The surface this nanobody covers is mostly helix. The target, a hemerythrin domain-containing protein from Sinimarinibacterium flocculans, brings together stretches from near both ends of its chain to form a small nonpolar patch among many charged and polar side chains.

Target sequence: MPADDSKPQDAVDAIDLLMQDHRTVESLFEEFSATDDKRKQRRIAHRICAELHVHAQIEEKILYPEAKAEVDEATGMINEGIVEHEAIKRLVREIPKLSATDEFFEPKLKVLKEFVEHHVKEEESETFPRLRDSGLDLRDVGERLAERKRRLAARAGLD

Starting nanobody: EVQLVESGGGLVQPGGSLRLSCAASGRYFFLYPVAWFRQAPGQEREFVAGIGPNGGVTLYADSVRGRFTNSRDNSKNTLYLQMNSLRAEDTAVYYCAAYKPGKRLSELRPSDVDYWGQGTLVTVSS

Co-folded model of the target and the binder:
Amino acid sequence: MPADDSKPQDAVDAIDLLMQDHRTVESLFEEFSATDDKRKQRRIAHRICAELHVHAQIEEKILYPEAKAEVDEATGMINEGIVEHEAIKRLVREIPKLSATDEFFEPKLKVLKEFVEHHVKEEESETFPRLRDSGLDLRDVGERLAERKRRLAARAGLD
Amino acid sequence: EVQLVESGGGLVQPGGSLRLSCAASGRYFFLYPVAWFRQAPGQEREFVAGIGPNGGVTLYADSVRGRFTNSRDNSKNTLYLQMNSLRAEDTAVYYCAAYKPGKRLSELRPSDVDYWGQGTLVTVSS
């Protein structure tokens, strides 16, 4: 018999999962800033974009619909987050198409970082606390986020 | 609940190599940041290496940087520590450790660990 993978307490809280994604991307931006090596910068930038793609997808497909359905007062914050995601996703699509020596490569990473930092701050200071104070089943949502993330991360080469 | 079991320890000469493995349980283990710690006799556990979910971020103690390589294979729920150019100072019991998601590797301390393995002994004999 495989290990204890059927126990309910093995589930991950949705907010903890999403906050880990935020910490991962923050660390990657720090690694990007710490090097002048263009090949390393390009590799890190591609990783940042892949992480953000997966993160935005699981929020938009799972978290945000659940939050809007179950937490009426969160709808405004969720809608603002969706708009912020569109700006972030535009850069996420554009950056991997650039060489690391392209004159817009570093400026686009800088602007992406600023958009991500604003979005993360709003989520962690406003949206996530509201969801934690709600009746939303964060372990159930977390399990669904984890399963979707597993599949998306495999497609994106993050596994 | 995550369970961790280390293996691969043993006796090795200075300059030699060992590869440690940590078999993990849990359906969502791939979401956990993981670290290796070690404890020499009479010492506190010290951080050796950490690796984020899906291997995206790695961190090494200065004493092992360039000699040790941390990796994970989430399809096998297994973590690895490849230890090269071993020194007598590397003699210790090595533990794998998992942390609740949401914390940075650079901020983790032994008191933050949610799950410890039982440890595997590495002896580097001069």

All structures and binding effects here are model predictions, and experiments might show otherwise. Numbering is sequential along each chain, with no antibody scheme. Each candidate makes its swaps in the working design, the best nanobody so far, and is compared with it.

The first candidate is N54G+P101I. In CDR2, N54 makes a backbone hydrogen bond to target R47 and touches L158 and D159; in CDR3, P101 rests on target V12 and Q20. Claim: this is a better predicted binder. Agree or disagree?

Result: Disagree; it is predicted to bind far worse. No reliable bound position emerges. Both swaps could loosen their loops, but their effects cannot be separated.

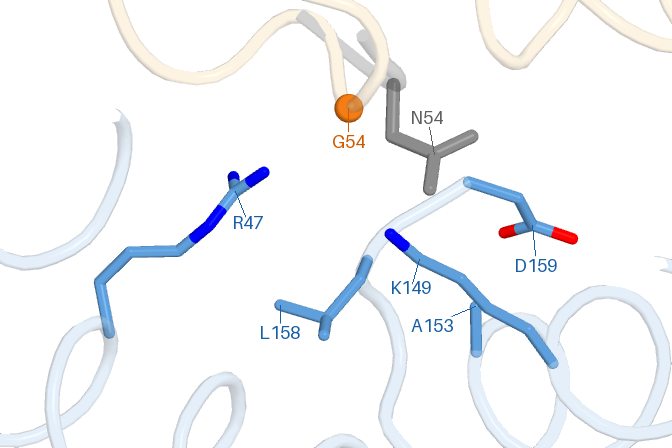
N54G laid onto the earlier pose, with the old side chain gray, the new orange, and target residues including R47, L158 and D159 blue. Dashes in these pictures mark polar contacts in a single prediction; the discussion ignores those that don't recur across predictions.

Next comes P101S+R104V. Besides the proline on target V12 and Q20, it replaces a CDR3 arginine that lies against target R23 and forms salt bridges with E26 and E30. Is the interaction likely to be reinforced?

Result: No, it is predicted to be badly undermined. The nanobody cannot be placed with confidence. Valine cannot pair with glutamates, though losing the proline may also matter.

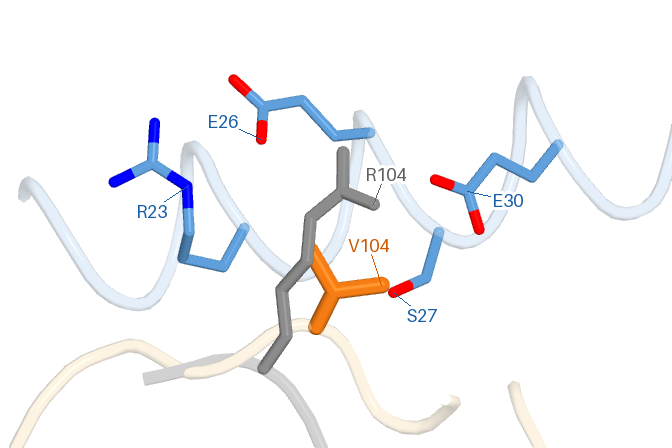
R104V beside target R23, E26 and E30.

Y28D+L31V changes CDR1. Y28 touches target D10, A11, E143 and A146 and hydrogen bonds to E143 and E147, while L31 nestles among target V12, L17, A146 and K149. Is this candidate predicted to bind worse?

Result: Yes, far worse in the model, with no dependable pose. Both side chains shrink, and aspartate brings negative charge to acidic neighbors; either could be responsible.

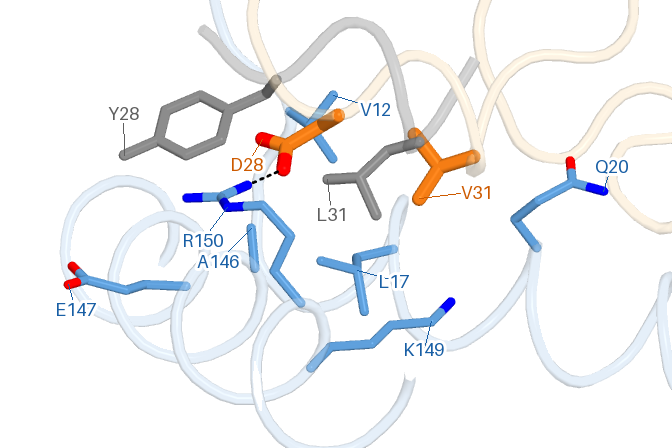
Y28D+L31V with target V12, L17, A146 and E147.

G102A adds a methyl group to a CDR3 glycine that makes a backbone hydrogen bond to target Q20. Which way does predicted affinity move?

Result: Sharply downward in the model. No convincing complex forms, so contacts offer no explanation. Alanine may shift the loop's preferred shape in this sequence.

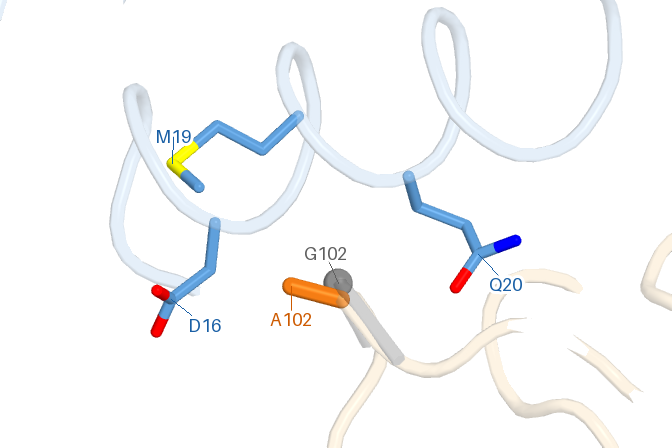
G102A near target D16, M19 and Q20.

F30Y adds a hydroxyl to a CDR1 ring lying against target A146 and R150. Claim: modelled binding improves. Agree or disagree?

Result: Disagree; predicted binding is far worse, and the pose becomes uncertain. Perhaps the hydroxyl must give up water without finding a hydrogen bond partner.

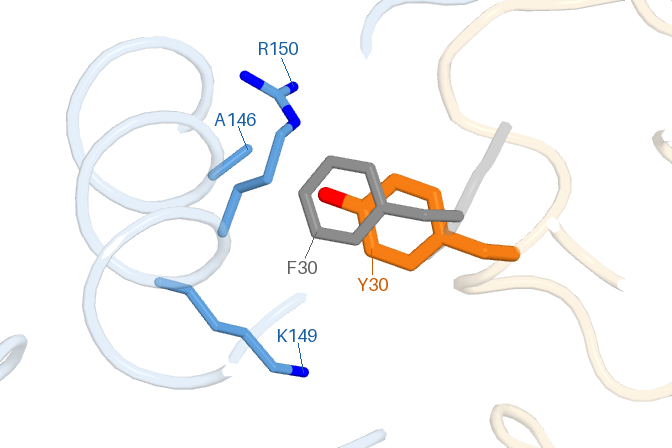
F30Y beside target A146, K149 and R150.

P53T replaces a CDR2 proline that leans on target Q20. Is it expected to strengthen the interaction?

Result: No, it is predicted to weaken it. Threonine keeps the Q20 contact and adds a hydrogen bond to target T24. However, binder Y28 loses its hydrogen bonds to target E143 and E147, and binder N54 leaves target L158. Proline's rigidity may help seat the wider interface.

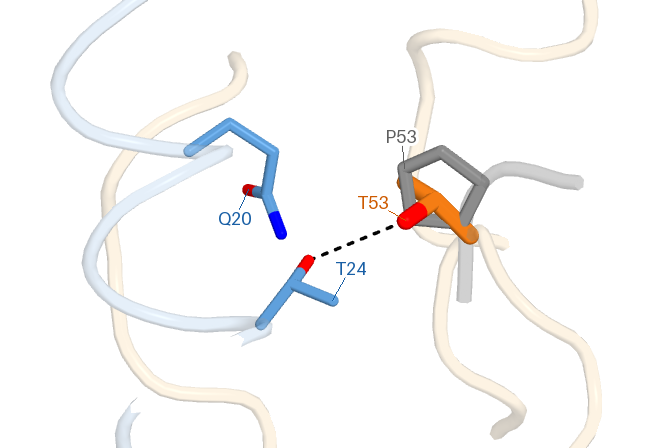
P53T with target Q20 and T24.

R104K keeps the positive charge that pairs with target E26 and E30 alongside R23. Is the lysine version a worse predicted binder?

Result: Yes, the prediction is far worse, with no settled placement. Charge alone seems insufficient: arginine's broad, flat tip may span both glutamates in a way lysine cannot.

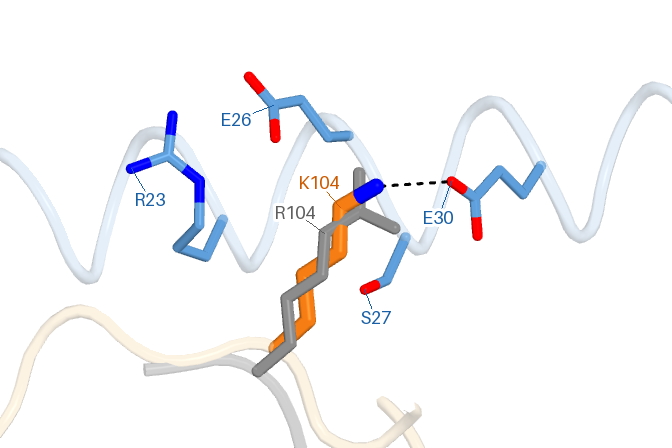
R104K near target R23, E26 and E30.

G56A alters a CDR2 glycine that only grazes target L28 and R47. Where does computed affinity go?

Result: Upward in the model, so G56A joins the working design. Alanine brushes those residues plus target T24 and E51, while binder Y28 loses its hydrogen bond to target E143. The methyl may fill a little space or steady the loop; such light contacts do not fully explain the gain.

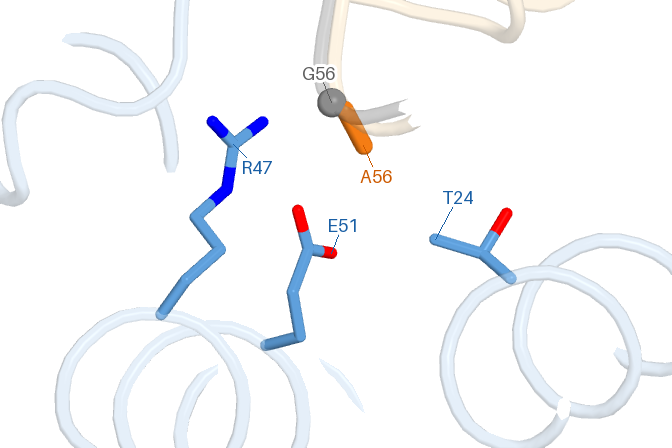
G56A among target T24, R47 and E51.

V57T changes the neighboring valine, which sits against target S27 and L28. Claim: it beats the G56A design in predicted binding. Agree or disagree?

Result: Disagree; it is computed to bind far worse and has no trustworthy pose. Threonine is close to valine in shape, so the likely cost is a polar hydroxyl facing the target's leucine.

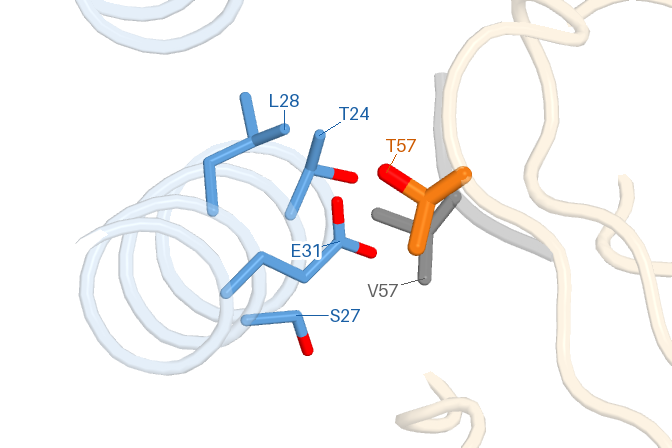
V57T laid onto the earlier pose, with target S27 and L28.

L31F+G55A enlarges the leucine now touching target V12, L17 and K149, and a CDR2 glycine that skims target R47. Is the modelled interaction likely to be reinforced?

Result: No, it is predicted to be greatly weakened, with the bound position left in doubt. The ring may crowd the nonpolar patch, or binder position 55 may need glycine's flexibility.

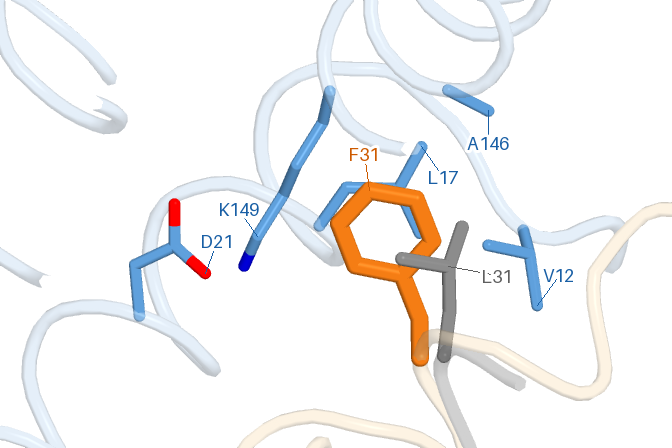
L31F beside target V12, L17 and K149.

G102A returns, now with G56A in place, again replacing the glycine whose backbone bonds to target Q20. Is predicted binding worse than the working design's?

Result: Yes, far worse by the model's estimate. The backbone bond survives, and binder K103 adds another to Q20. Meanwhile, binder R104 comes near the like charge of target R23, and binder Y28 loses touch with target A11. These modest shifts do not clearly account for so large a drop.

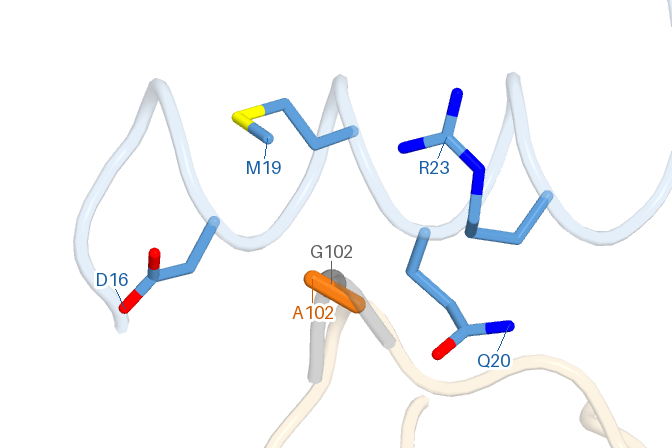
G102A with target D16, M19, Q20 and R23.

G102A+V113A pairs that same swap beside target Q20 with one at a CDR3 valine that has no steady target contact. Which direction does predicted affinity take?

Result: Upward in the model, and both swaps join G56A in the working design. A102 now presses against target M19 and Q20. Binder K103 again bonds to Q20 and R104 nears the charge of target R23, while binder V57 leaves target S27.

Only V113A separates this candidate from the previous one, so it makes the difference here, although A113 has no steady target contact either. A smaller side chain may let CDR3 settle in a way that accommodates A102. Its effect without G102A is untested.

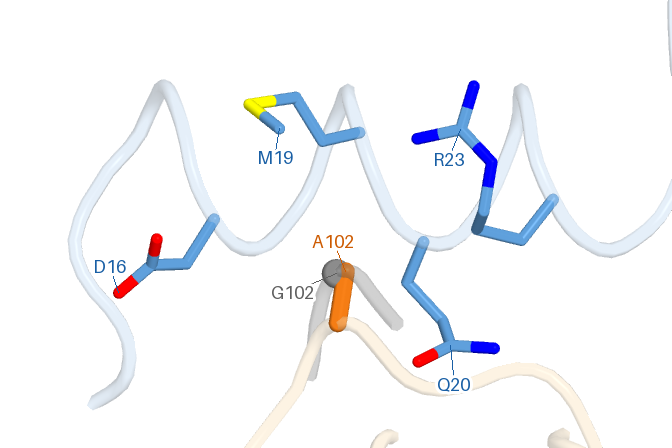
The G102A half of the pair, near target M19, Q20 and R23.

P101Y puts an aromatic ring where proline now touches target V12, D16 and Q20. Claim: this is a better binder in the model. Agree or disagree?

Result: Disagree; predicted binding is far worse. Tyrosine keeps only D16, and binder Y32 loses its contact with target V12 and its hydrogen bond to the D10 backbone. Binder Y28 gains target V12 and V57 regains target S27, apparently too little to compensate. The spot seems to suit proline's compact ring.

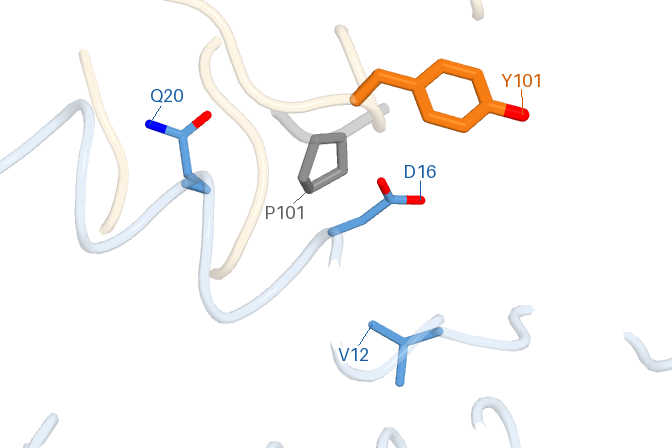
P101Y with target V12, D16 and Q20.

L31Q+G55Y replaces the leucine on target V12, L17 and K149 and the glycine just reaching target R47. Is a stronger interaction expected?

Result: No, a much weaker one is predicted, with no clear docking position. Glutamine is polar for this patch and tyrosine may be too bulky for its loop, but neither swap is isolated.

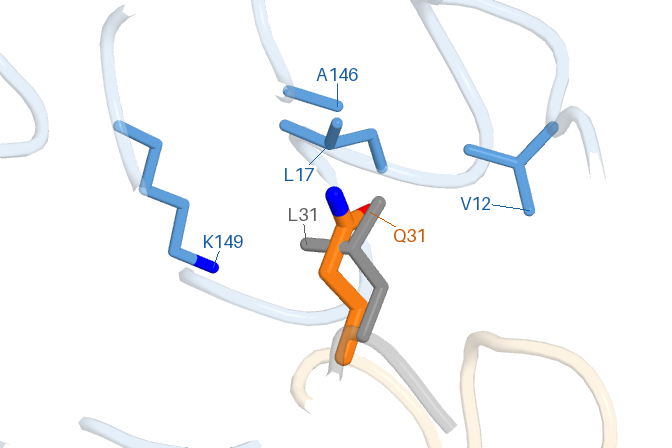
L31Q among target V12, L17, A146 and K149.

R27L removes a CDR1 arginine that forms a salt bridge with target E147, makes backbone hydrogen bonds to D10 and R150, and sits near R150's positive charge. Is this candidate predicted to bind worse?

Result: Yes, computed binding is far worse, and no reliable complex emerges. Losing the salt bridge probably outweighs any relief from repulsion.

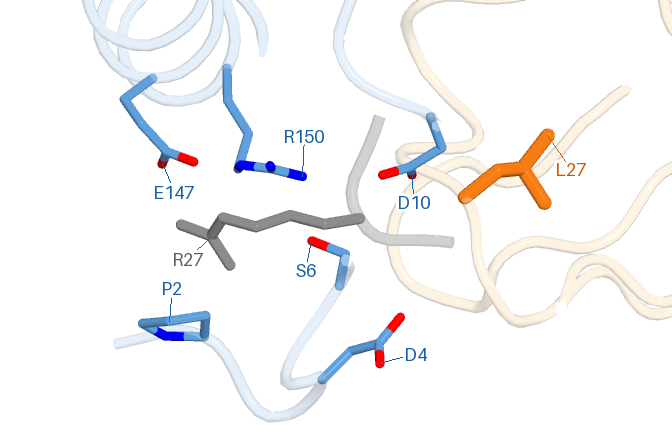
R27L laid onto the earlier pose, with target D10, E147 and R150.

The best design overall is G56A+G102A+V113A. It is predicted to bind far better than the starting nanobody, and its interface is modelled with confidence.

Final sequence: EVQLVESGGGLVQPGGSLRLSCAASGRYFFLYPVAWFRQAPGQEREFVAGIGPNGAVTLYADSVRGRFTNSRDNSKNTLYLQMNSLRAEDTAVYYCAAYKPAKRLSELRPSDADYWGQGTLVTVSS

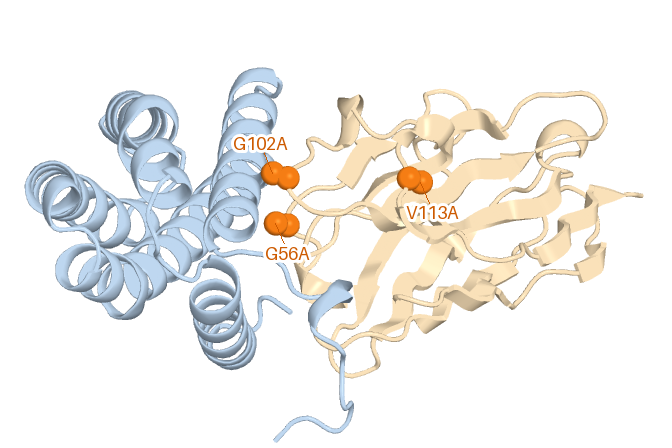
The final complex, with the target pale blue, the binder pale orange, and the side chains from G56A+G102A+V113A as orange spheres.

For this target, the predictions favor a binder that covers the nonpolar patch and meets the flanking glutamates with arginine. In CDR1, that means leucine at 31 on target V12 and L17, phenylalanine at 30 on A146 and R150, and tyrosines at 28 and 32 around target D10 to V12. Binder R27 pairs with target E147, and binder R104 with E26 and E30, where lysine is a poor substitute. Prolines at binder positions 53 and 101 sit against target Q20, and nonpolar V57 covers target L28.

The predicted gains come from alanines: one at binder position 56, and one at 102 only when accompanied by another at 113. The predictions argue against adding hydroxyls at 30 or 57, replacing those prolines or arginines, and assuming that a new hydrogen bond means a better interface.